Interviewer: Which surface does this minibinder cover on its target, the chemotaxis protein CheW from Methanomicrobiales? Here are the sequences.

Target: MDGYIEIVDFELGGEHYALDIHLVREIVEMKPITEIPRTPPYIKGIMNLRGEITTILSLNELLSVPEKMDGDRKIIVLVPETSQGSNVGMIVDDVHSVMHVPESDIDLSREGYGDEVTDYLRGIIKIRREGGGEEDELTSLILWLDMKRLLENFFADAART

Starting binder: NSSEEERIRALLEQLAELLRLMGVSDEDAREFLEKLMENGYTPEDLRELARFLEIIVEKARNQ

Predicted starting complex, target first:
Amino acid sequence: MDGYIEIVDFELGGEHYALDIHLVREIVEMKPITEIPRTPPYIKGIMNLRGEITTILSLNELLSVPEKMDGDRKIIVLVPETSQGSNVGMIVDDVHSVMHVPESDIDLSREGYGDEVTDYLRGIIKIRREGGGEEDELTSLILWLDMKRLLENFFADAART
Amino acid sequence: NSSEEERIRALLEQLAELLRLMGVSDEDAREFLEKLMENGYTPEDLRELARFLEIIVEKARNQ
């Protein structure tokens, strides 16, 4: 109601995405991952974080978005409540910054996108540059992900197949 | 710590069986389990992994 959300701005396949900061426990550098044999491609394996086993997923693979391997890839570690009590980390192509976004800058209509990613969007964040003239100019869009819905469907798809 | 070692051994046997049910060869399963041992995971960590693998096995059975 009071006009702001807090998000983490990150990148997948050259596009900007947002995740509510309250869902994030920490962001860590890439570390060696121990692969689990015979798992789907979006399950990259497990990692030891702070002495705890953490399952590592590829957010690119979950959303069917091409990976950009030449970026400064990071792992976004989720709070357990988001991942049904499990320690889960998501690999992304890059992480930029924490942003405070006015709700008035968010478009909740997702018409016009029409691909798999739109099924998991909460909305579109409109970023405007203050111009040298009288008009602010829309410069970019950030795709606001519904991470809880994404992970629920991930677990539901695992149970179905 | 011999009790913890017994719990870890039991969990590794459970993980090996789950990997076999997933279609993992004995060689690949052994290699993976050796990597787990190198990381020094607690019994609770291994139990969590087993729970995750059970979901994978159950999916394969319910197709």
């Amino acid at each position: 109601m009071d006009g702001y959300i807090e998000i983490v701005d990150f990148e997948l396949g050259g596009e900007h995405y947002a995740l509510d900061i309250h869902l994030v426990r920490e962001i860590v550098e890439m570390k060696p991952i121990t692969e689990i044999p015979r798992t789907p491609p979006y399950i990259k394996g497990i990692m030891n974080l702070r002495g705890e086993i953490t399952t590592i997923l590829s957010l690119n693979e979950l959303l069917s978005v091409p990976e950009k391997m030449d970026g400064d890839r990071k792992i976004i570690v989720l709070v357990p409540e988001t991942s049904q009590g499990s320690n889960v980390g998501m690999i992304v192509d890059d992480v930029h910054s924490v942003m405070h976004v006015p709700e008035s800058d968010i478009d909740l209509s997702r018409e016009g996108y029409g691909d798999e990613v739109t099924d998991y969007l909460r909305g579109i964040i409109k970023i405007r540059r203050e111009g040298g003239g009288e008009e602010d100019e829309l410069t970019s869009l950030i795709l606001w992900l519904d991470m809880k819905r994404l992970l629920e469907n991930f677990f539901a798809d695992a149970a179905r197949t | 710590n011999s009790s913890e070692e017994e719990r870890i051994r039991a969990l590794l046997e459970q993980l090996a069986e789950l990997l076999r049910l997933m279609g993992v060869s004995d060689e690949d399963a052994r290699e993976f389990l050796e990597k787990l041992m190198e990381n020094g995971y607690t019994p609770e960590d291994l139990r969590e992994l087993a729970r995750f693998l059970e979901i994978i096995v159950e999916k394969a059975r319910n197709q």

Designer: It covers a largely hydrophobic patch comprising the target's T34 to R38 loop, nearby I43, and strand residues I46, N48, I53 and T55. Binder V24 and F32 lie against that loop, Y41 and L49 meet the strands, and F52 and I56 reach target I43. All structures and outcomes here are computed, and none is measured.

Interviewer: The first variant of the binder is S2G+E48K+L49F. What happens?

Designer: Computed binding goes up, and this becomes the best design so far. In helix 3, F49 keeps the leucine's contacts with target I46 and I53 and adds I36, so the larger ring plausibly fills the hydrophobic patch better. G2 has no lasting target contact, and position 48 merely shifts from grazing target S86 to grazing G85. Binder N39 also gains a hydrogen bond to target N48, and Y41 reaches target G51. No substitution can be credited alone, and all three carry forward.

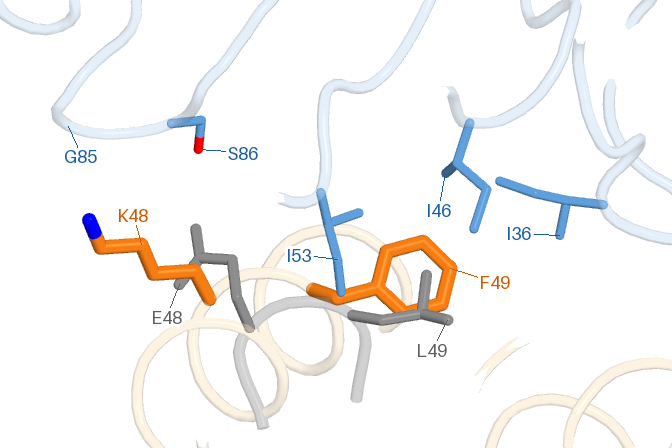
L49F and E48K near target I36, I46, I53, G85 and S86, with old side chains gray, new ones orange and target residues blue. Only one of the repeated predictions is pictured each time, with dashes for its possible hydrogen bonds; the text goes by what most predictions agree on, which may be fewer bonds.

Interviewer: What about M22L, in helix 1?

Designer: Predicted affinity is about the same. Methionine brushes target I36 through T39, while the leucine variant makes a backbone hydrogen bond to R38. Binder I55 and I56 also gain contacts with target A158 and F154, respectively. These bring no net benefit, so M22 stays.

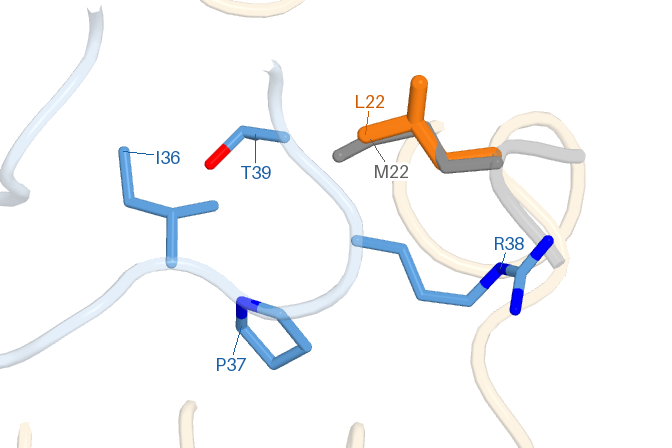
M22L beside target I36, P37, R38 and T39.

Interviewer: And R61Q, near the end of helix 3?

Designer: It is predicted to be tolerated, with no real gain. Neither side chain holds a contact with the target, which probably explains why the charge is dispensable. R61 remains.

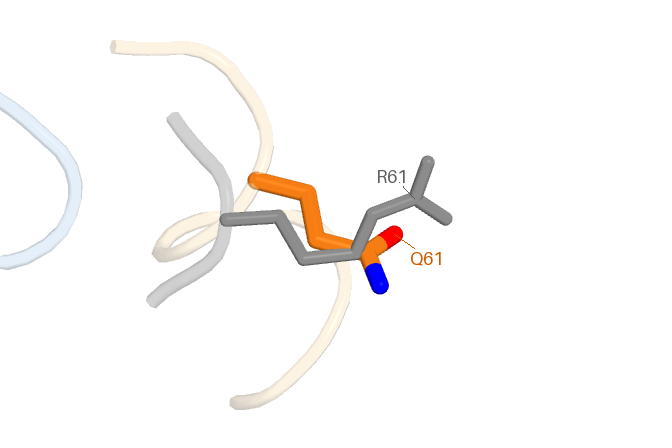
R61Q, with the old binder laid onto the new pose and no target residue close enough to draw.

Interviewer: F52Y adds a hydroxyl in helix 3. How does it fare?

Designer: It is predicted to impair binding. Phenylalanine rests against target T55, F154 and F155. Tyrosine keeps T55 but trades the aromatic pair for S86 and V88. A hydroxyl is costly to bury without a partner, which may draw the ring away from those neighbors. F52 stays.

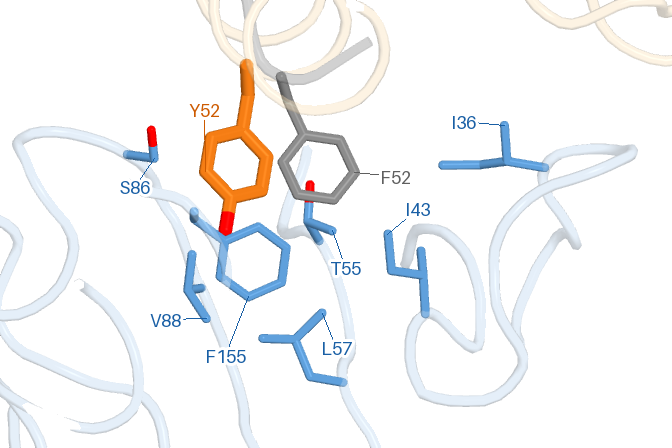
F52Y among target I36, I43, T55, L57, S86, V88 and F155.

Interviewer: What comes of L19Y+L36I+K59S, one substitution in each helix?

Designer: Computed binding goes down sharply, and the variant is dropped. The original residues make only glancing contacts: L19 with target I36, L36 with I46 and I53, and K59 with R160. The variant has no reliable placement on the target. Changing the leucines might disturb the binder's own core, but the blame cannot be assigned.

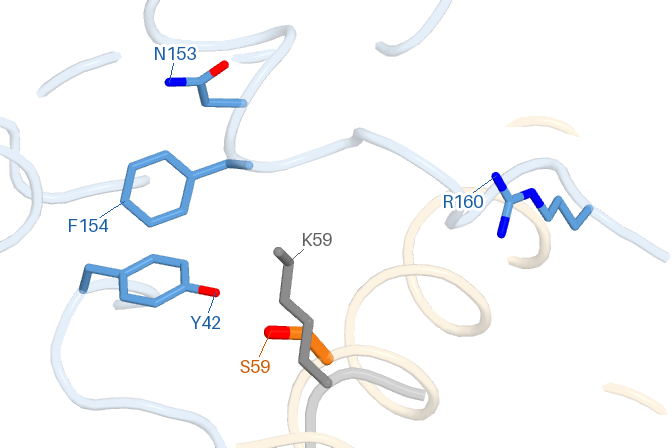
K59S with target Y42, N153, F154 and R160.

Interviewer: How about F32D+Y41H+L46K?

Designer: This is expected to be a far weaker binder, and it is set aside. In helix 2, F32 spans target T34 through P37 and I46. The loop residue Y41 covers target N48 and G51 through I53, while L46 in helix 3 skims I53. The variant cannot be placed with confidence. Replacing hydrophobic surface with charged or more polar groups is a likely cause, though the individual effects are inseparable.

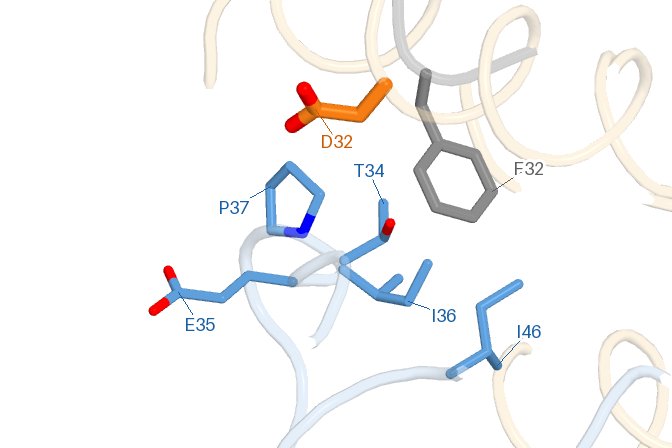
F32D with target T34, E35, I36, P37 and I46.

Interviewer: What does G23W do in the loop after helix 1?

Designer: Computed binding hardly moves. The backbone hydrogen bond to target R38 survives, and the tryptophan also leans against that arginine. There seems to be room for a ring here but little reward, so G23 is retained.

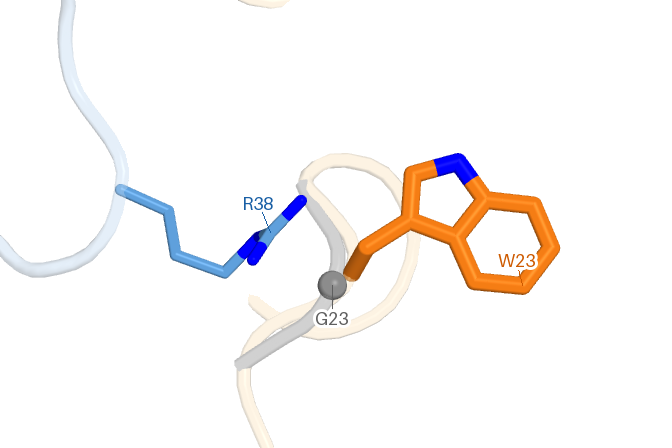
G23W beside target R38.

Interviewer: And K59R, in helix 3?

Designer: Predicted affinity is essentially unchanged. Lysine grazes target R160, whereas arginine lies against F154 and hydrogen bonds to the backbone of N153 and F154. Binder E58 also meets target D157. Arginine is well suited to bonding with backbone carbonyls, yet the extra contacts do not translate into a gain. K59 stays.

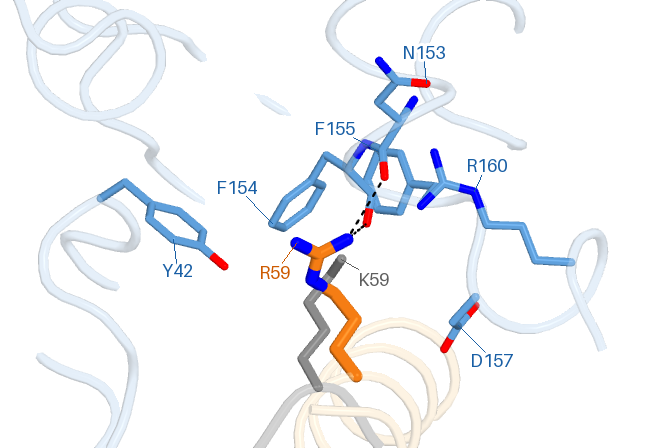
K59R near target Y42, N153, F154, F155, D157 and R160.

Interviewer: Where does D28Y, in helix 2, leave the design?

Designer: It is expected to be a weaker binder. Aspartate lightly touches target P37, tyrosine finds no stable partner, and binder F32 loses its contact with target E35. The bulky ring may unsettle the fit along this target loop, so D28 is kept.

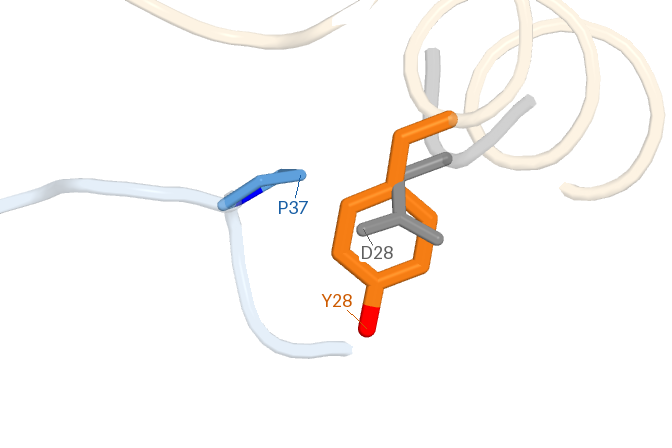
D28Y near target P37.

Interviewer: What about Y41L, between helices 2 and 3?

Designer: It is predicted to be severely damaging. Tyrosine spreads across target N48, G51, E52 and I53, while leucine reaches only I53. Binder D45 and F49 both lose I53 too, although N39 picks it up. Hydrophobicity alone seems insufficient here, and the broad ring with its polar tip probably suits this partly polar surface. Y41 stays.

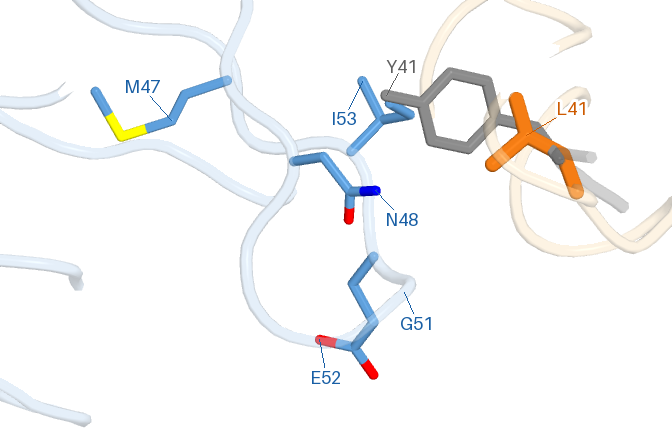
Y41L with target M47, N48, G51, E52 and I53.

Interviewer: And V24F, in the loop after helix 1?

Designer: Predicted affinity is much lower. Valine nestles against target P37 and R38, but with phenylalanine no dependable binding arrangement emerges. The ring is probably too large for that space, so valine remains.

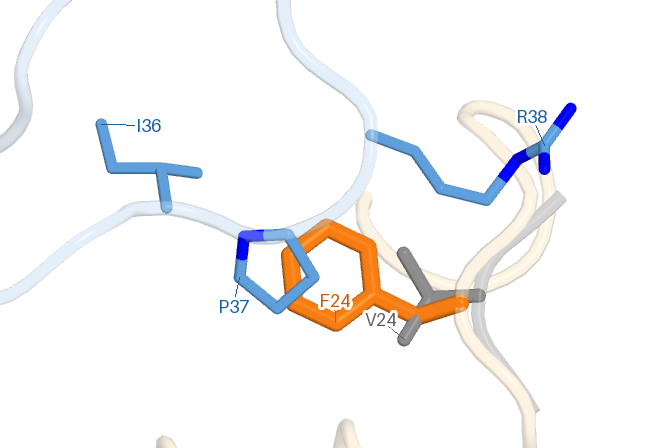
V24F near target I36, P37 and R38, with the variant laid onto the earlier design's pose.

Interviewer: D45E lengthens a side chain in helix 3. What follows?

Designer: It is predicted to improve binding, and this variant becomes the best design so far. Aspartate contacts target I53. Glutamate keeps that contact, adds E52 and hydrogen bonds to the backbone of I53. The extra methylene probably brings the carboxylate within reach of the strand's backbone, which appears to outweigh having the like charge of target E52 nearby.

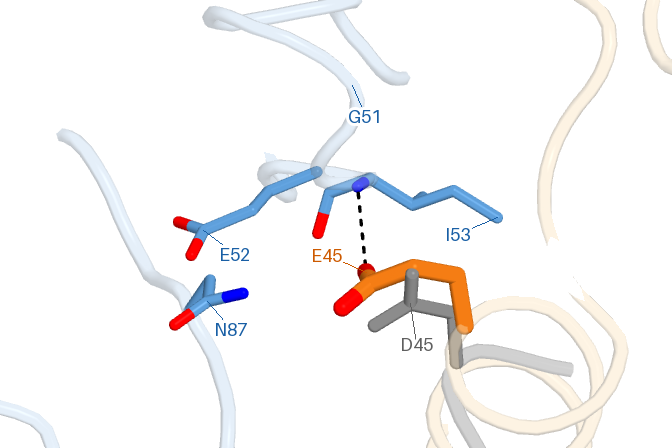
D45E with target G51, E52, I53 and N87.

Interviewer: With E45 in place, what does K48F do in helix 3?

Designer: Computed binding goes down steeply. Lysine just brushes target N87, and phenylalanine just brushes G85. Such faint contacts do not explain the loss, though a hydrophobic ring may be poorly suited to this polar edge. K48 is kept.

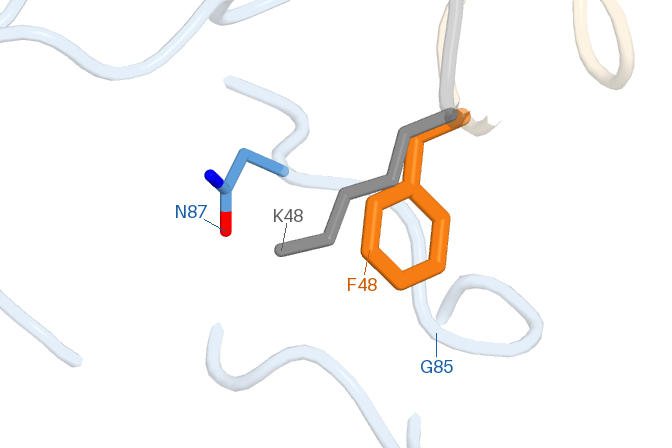
K48F near target G85 and N87.

Interviewer: How does L19I+M22Q+L53F turn out?

Designer: It is predicted to impair binding greatly and is not carried forward. In helix 1, I19 loses the leucine's light touch on target I36 and P37, while Q22 keeps the backbone hydrogen bond to R38 and adds a bond to that residue's backbone. In helix 3, F53 presses more fully against target I36. Meanwhile, binder F52 leaves target I43 and F154 for S86 and V88. That resembles the shift with F52Y and may contribute, but no single substitution can be blamed.

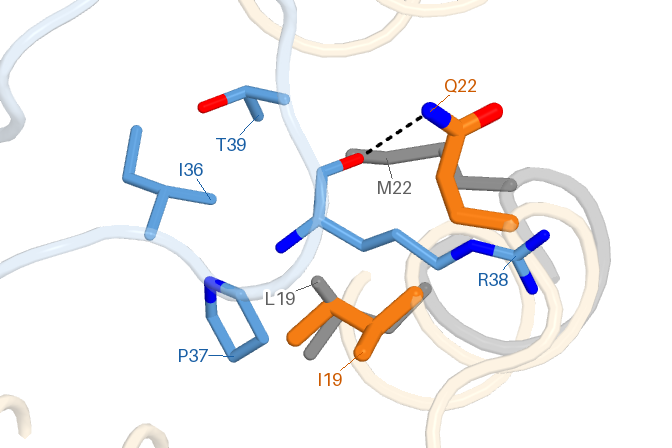
M22Q and L19I beside target I36, P37, R38 and T39.

Interviewer: What about R30Q, in helix 2?

Designer: Predicted affinity stays level. Neither residue engages the target consistently, so this charge seems to matter little to the interface. R30 stays.

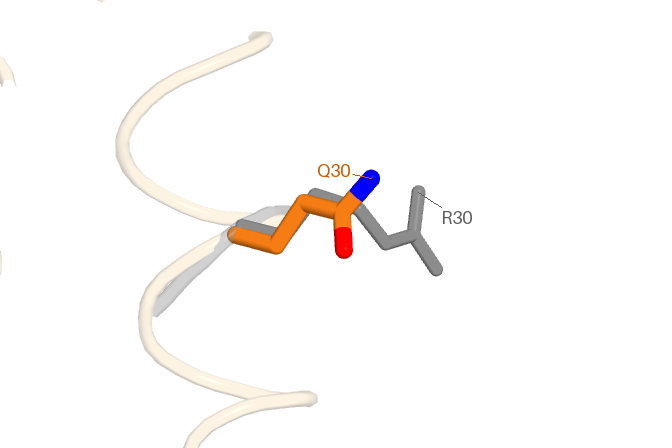
R30Q, with no target residue close enough to draw.

Interviewer: And K48Y?

Designer: The substitution is predicted to be highly damaging and is discarded. The lysine's faint contact with target N87 disappears, tyrosine finds no replacement, and binder F52 loses target F154. Both aromatic residues fare badly here, so a ring may disturb how helix 3 sits, with or without a hydroxyl.

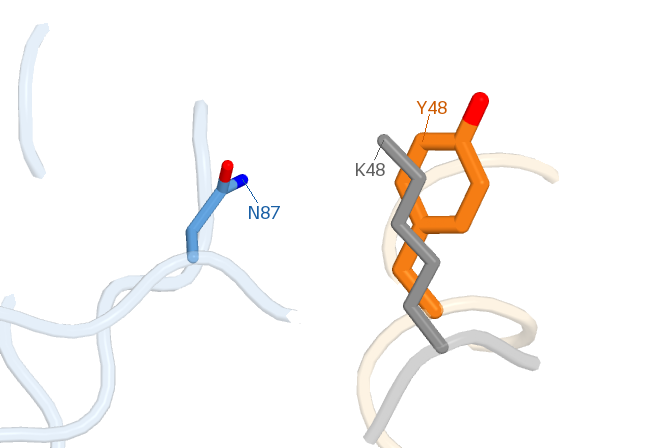
K48Y near target N87.

Interviewer: What happens with L15I+M22L+I56V?

Designer: The combination is predicted to be tolerated, without an advantage, so it is not adopted. Position 15 in helix 1 has no persistent target contact either way. L22 gives up the backbone hydrogen bond to target R38 and only skims P37 through T39. The shorter V56 keeps target I43 but loses F154. Those contacts appear expendable, at least in this combination.

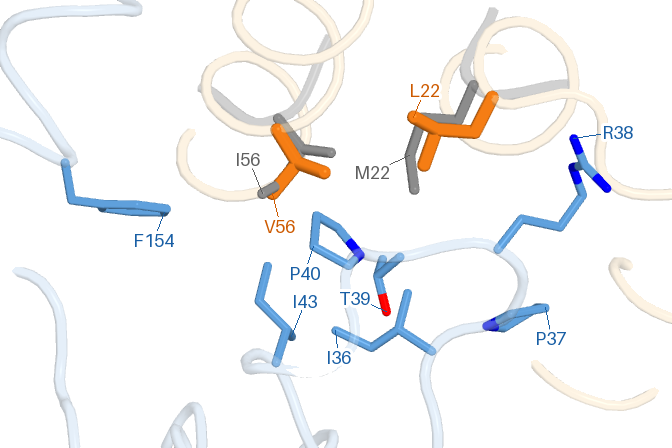
M22L and I56V with target I36, P37, R38, T39, P40, I43 and F154.

Interviewer: And V24A?

Designer: Computed binding is about the same. Alanine keeps target P37 but loses R38. Binder L19 and D28 close in on P37, and M22 rests against R38 while losing its backbone hydrogen bond there. Neighbors seem able to compensate for a smaller residue, whereas phenylalanine probably crowds the site. V24 stays.

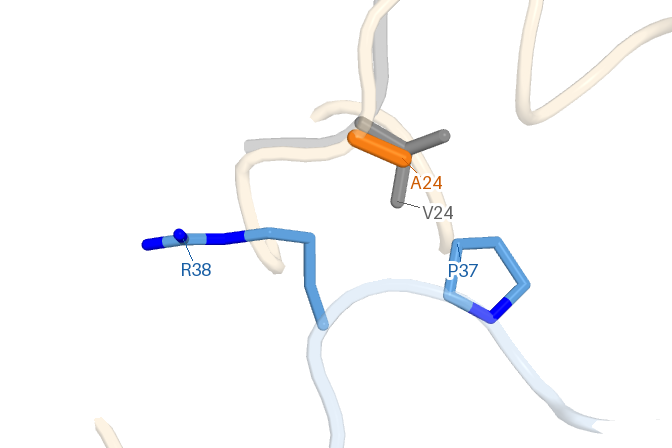
V24A beside target P37 and R38.

Interviewer: Which design is best overall?

Designer: The one carrying S2G+D45E+E48K+L49F. Its predicted affinity is much higher than that of the starting binder, and its interface is modelled with confidence.

Final binder: NGSEEERIRALLEQLAELLRLMGVSDEDAREFLEKLMENGYTPEELRKFARFLEIIVEKARNQ

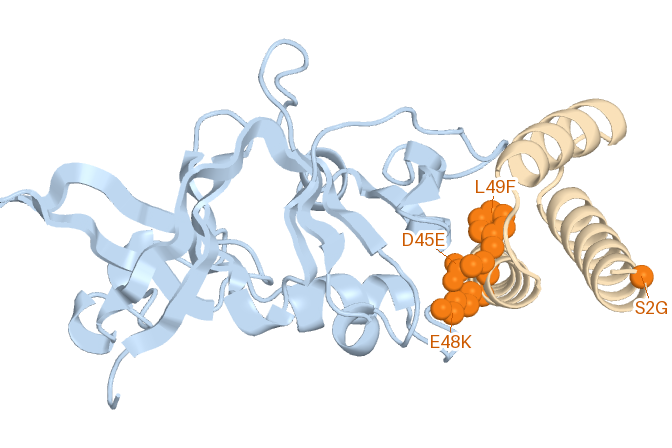
The whole final complex, with the target pale blue, the binder pale orange and side chains that differ from the start as orange spheres.

Interviewer: So what does this target want from a binder?

Designer: The predictions favor hydrophobic coverage of target I36, I43, I46, I53 and F154. Binder F32 and F49 supply much of it, though neither is changed in isolation, and position 52 does better with phenylalanine than tyrosine. Along the target strands, they favor tyrosine at binder position 41 and glutamate at 45, which reaches the backbone of target I53. Binder position 24 suits a small side chain, valine or alanine, against target P37, and lysine suits 48.

They argue against aromatic rings at binder positions 24, 28 and 48, leucine at 41, and changes that pull F52 away from target F154. Extra contacts from 23 or 59, or removing the charge at 30 or 61, leave predicted binding much as it is.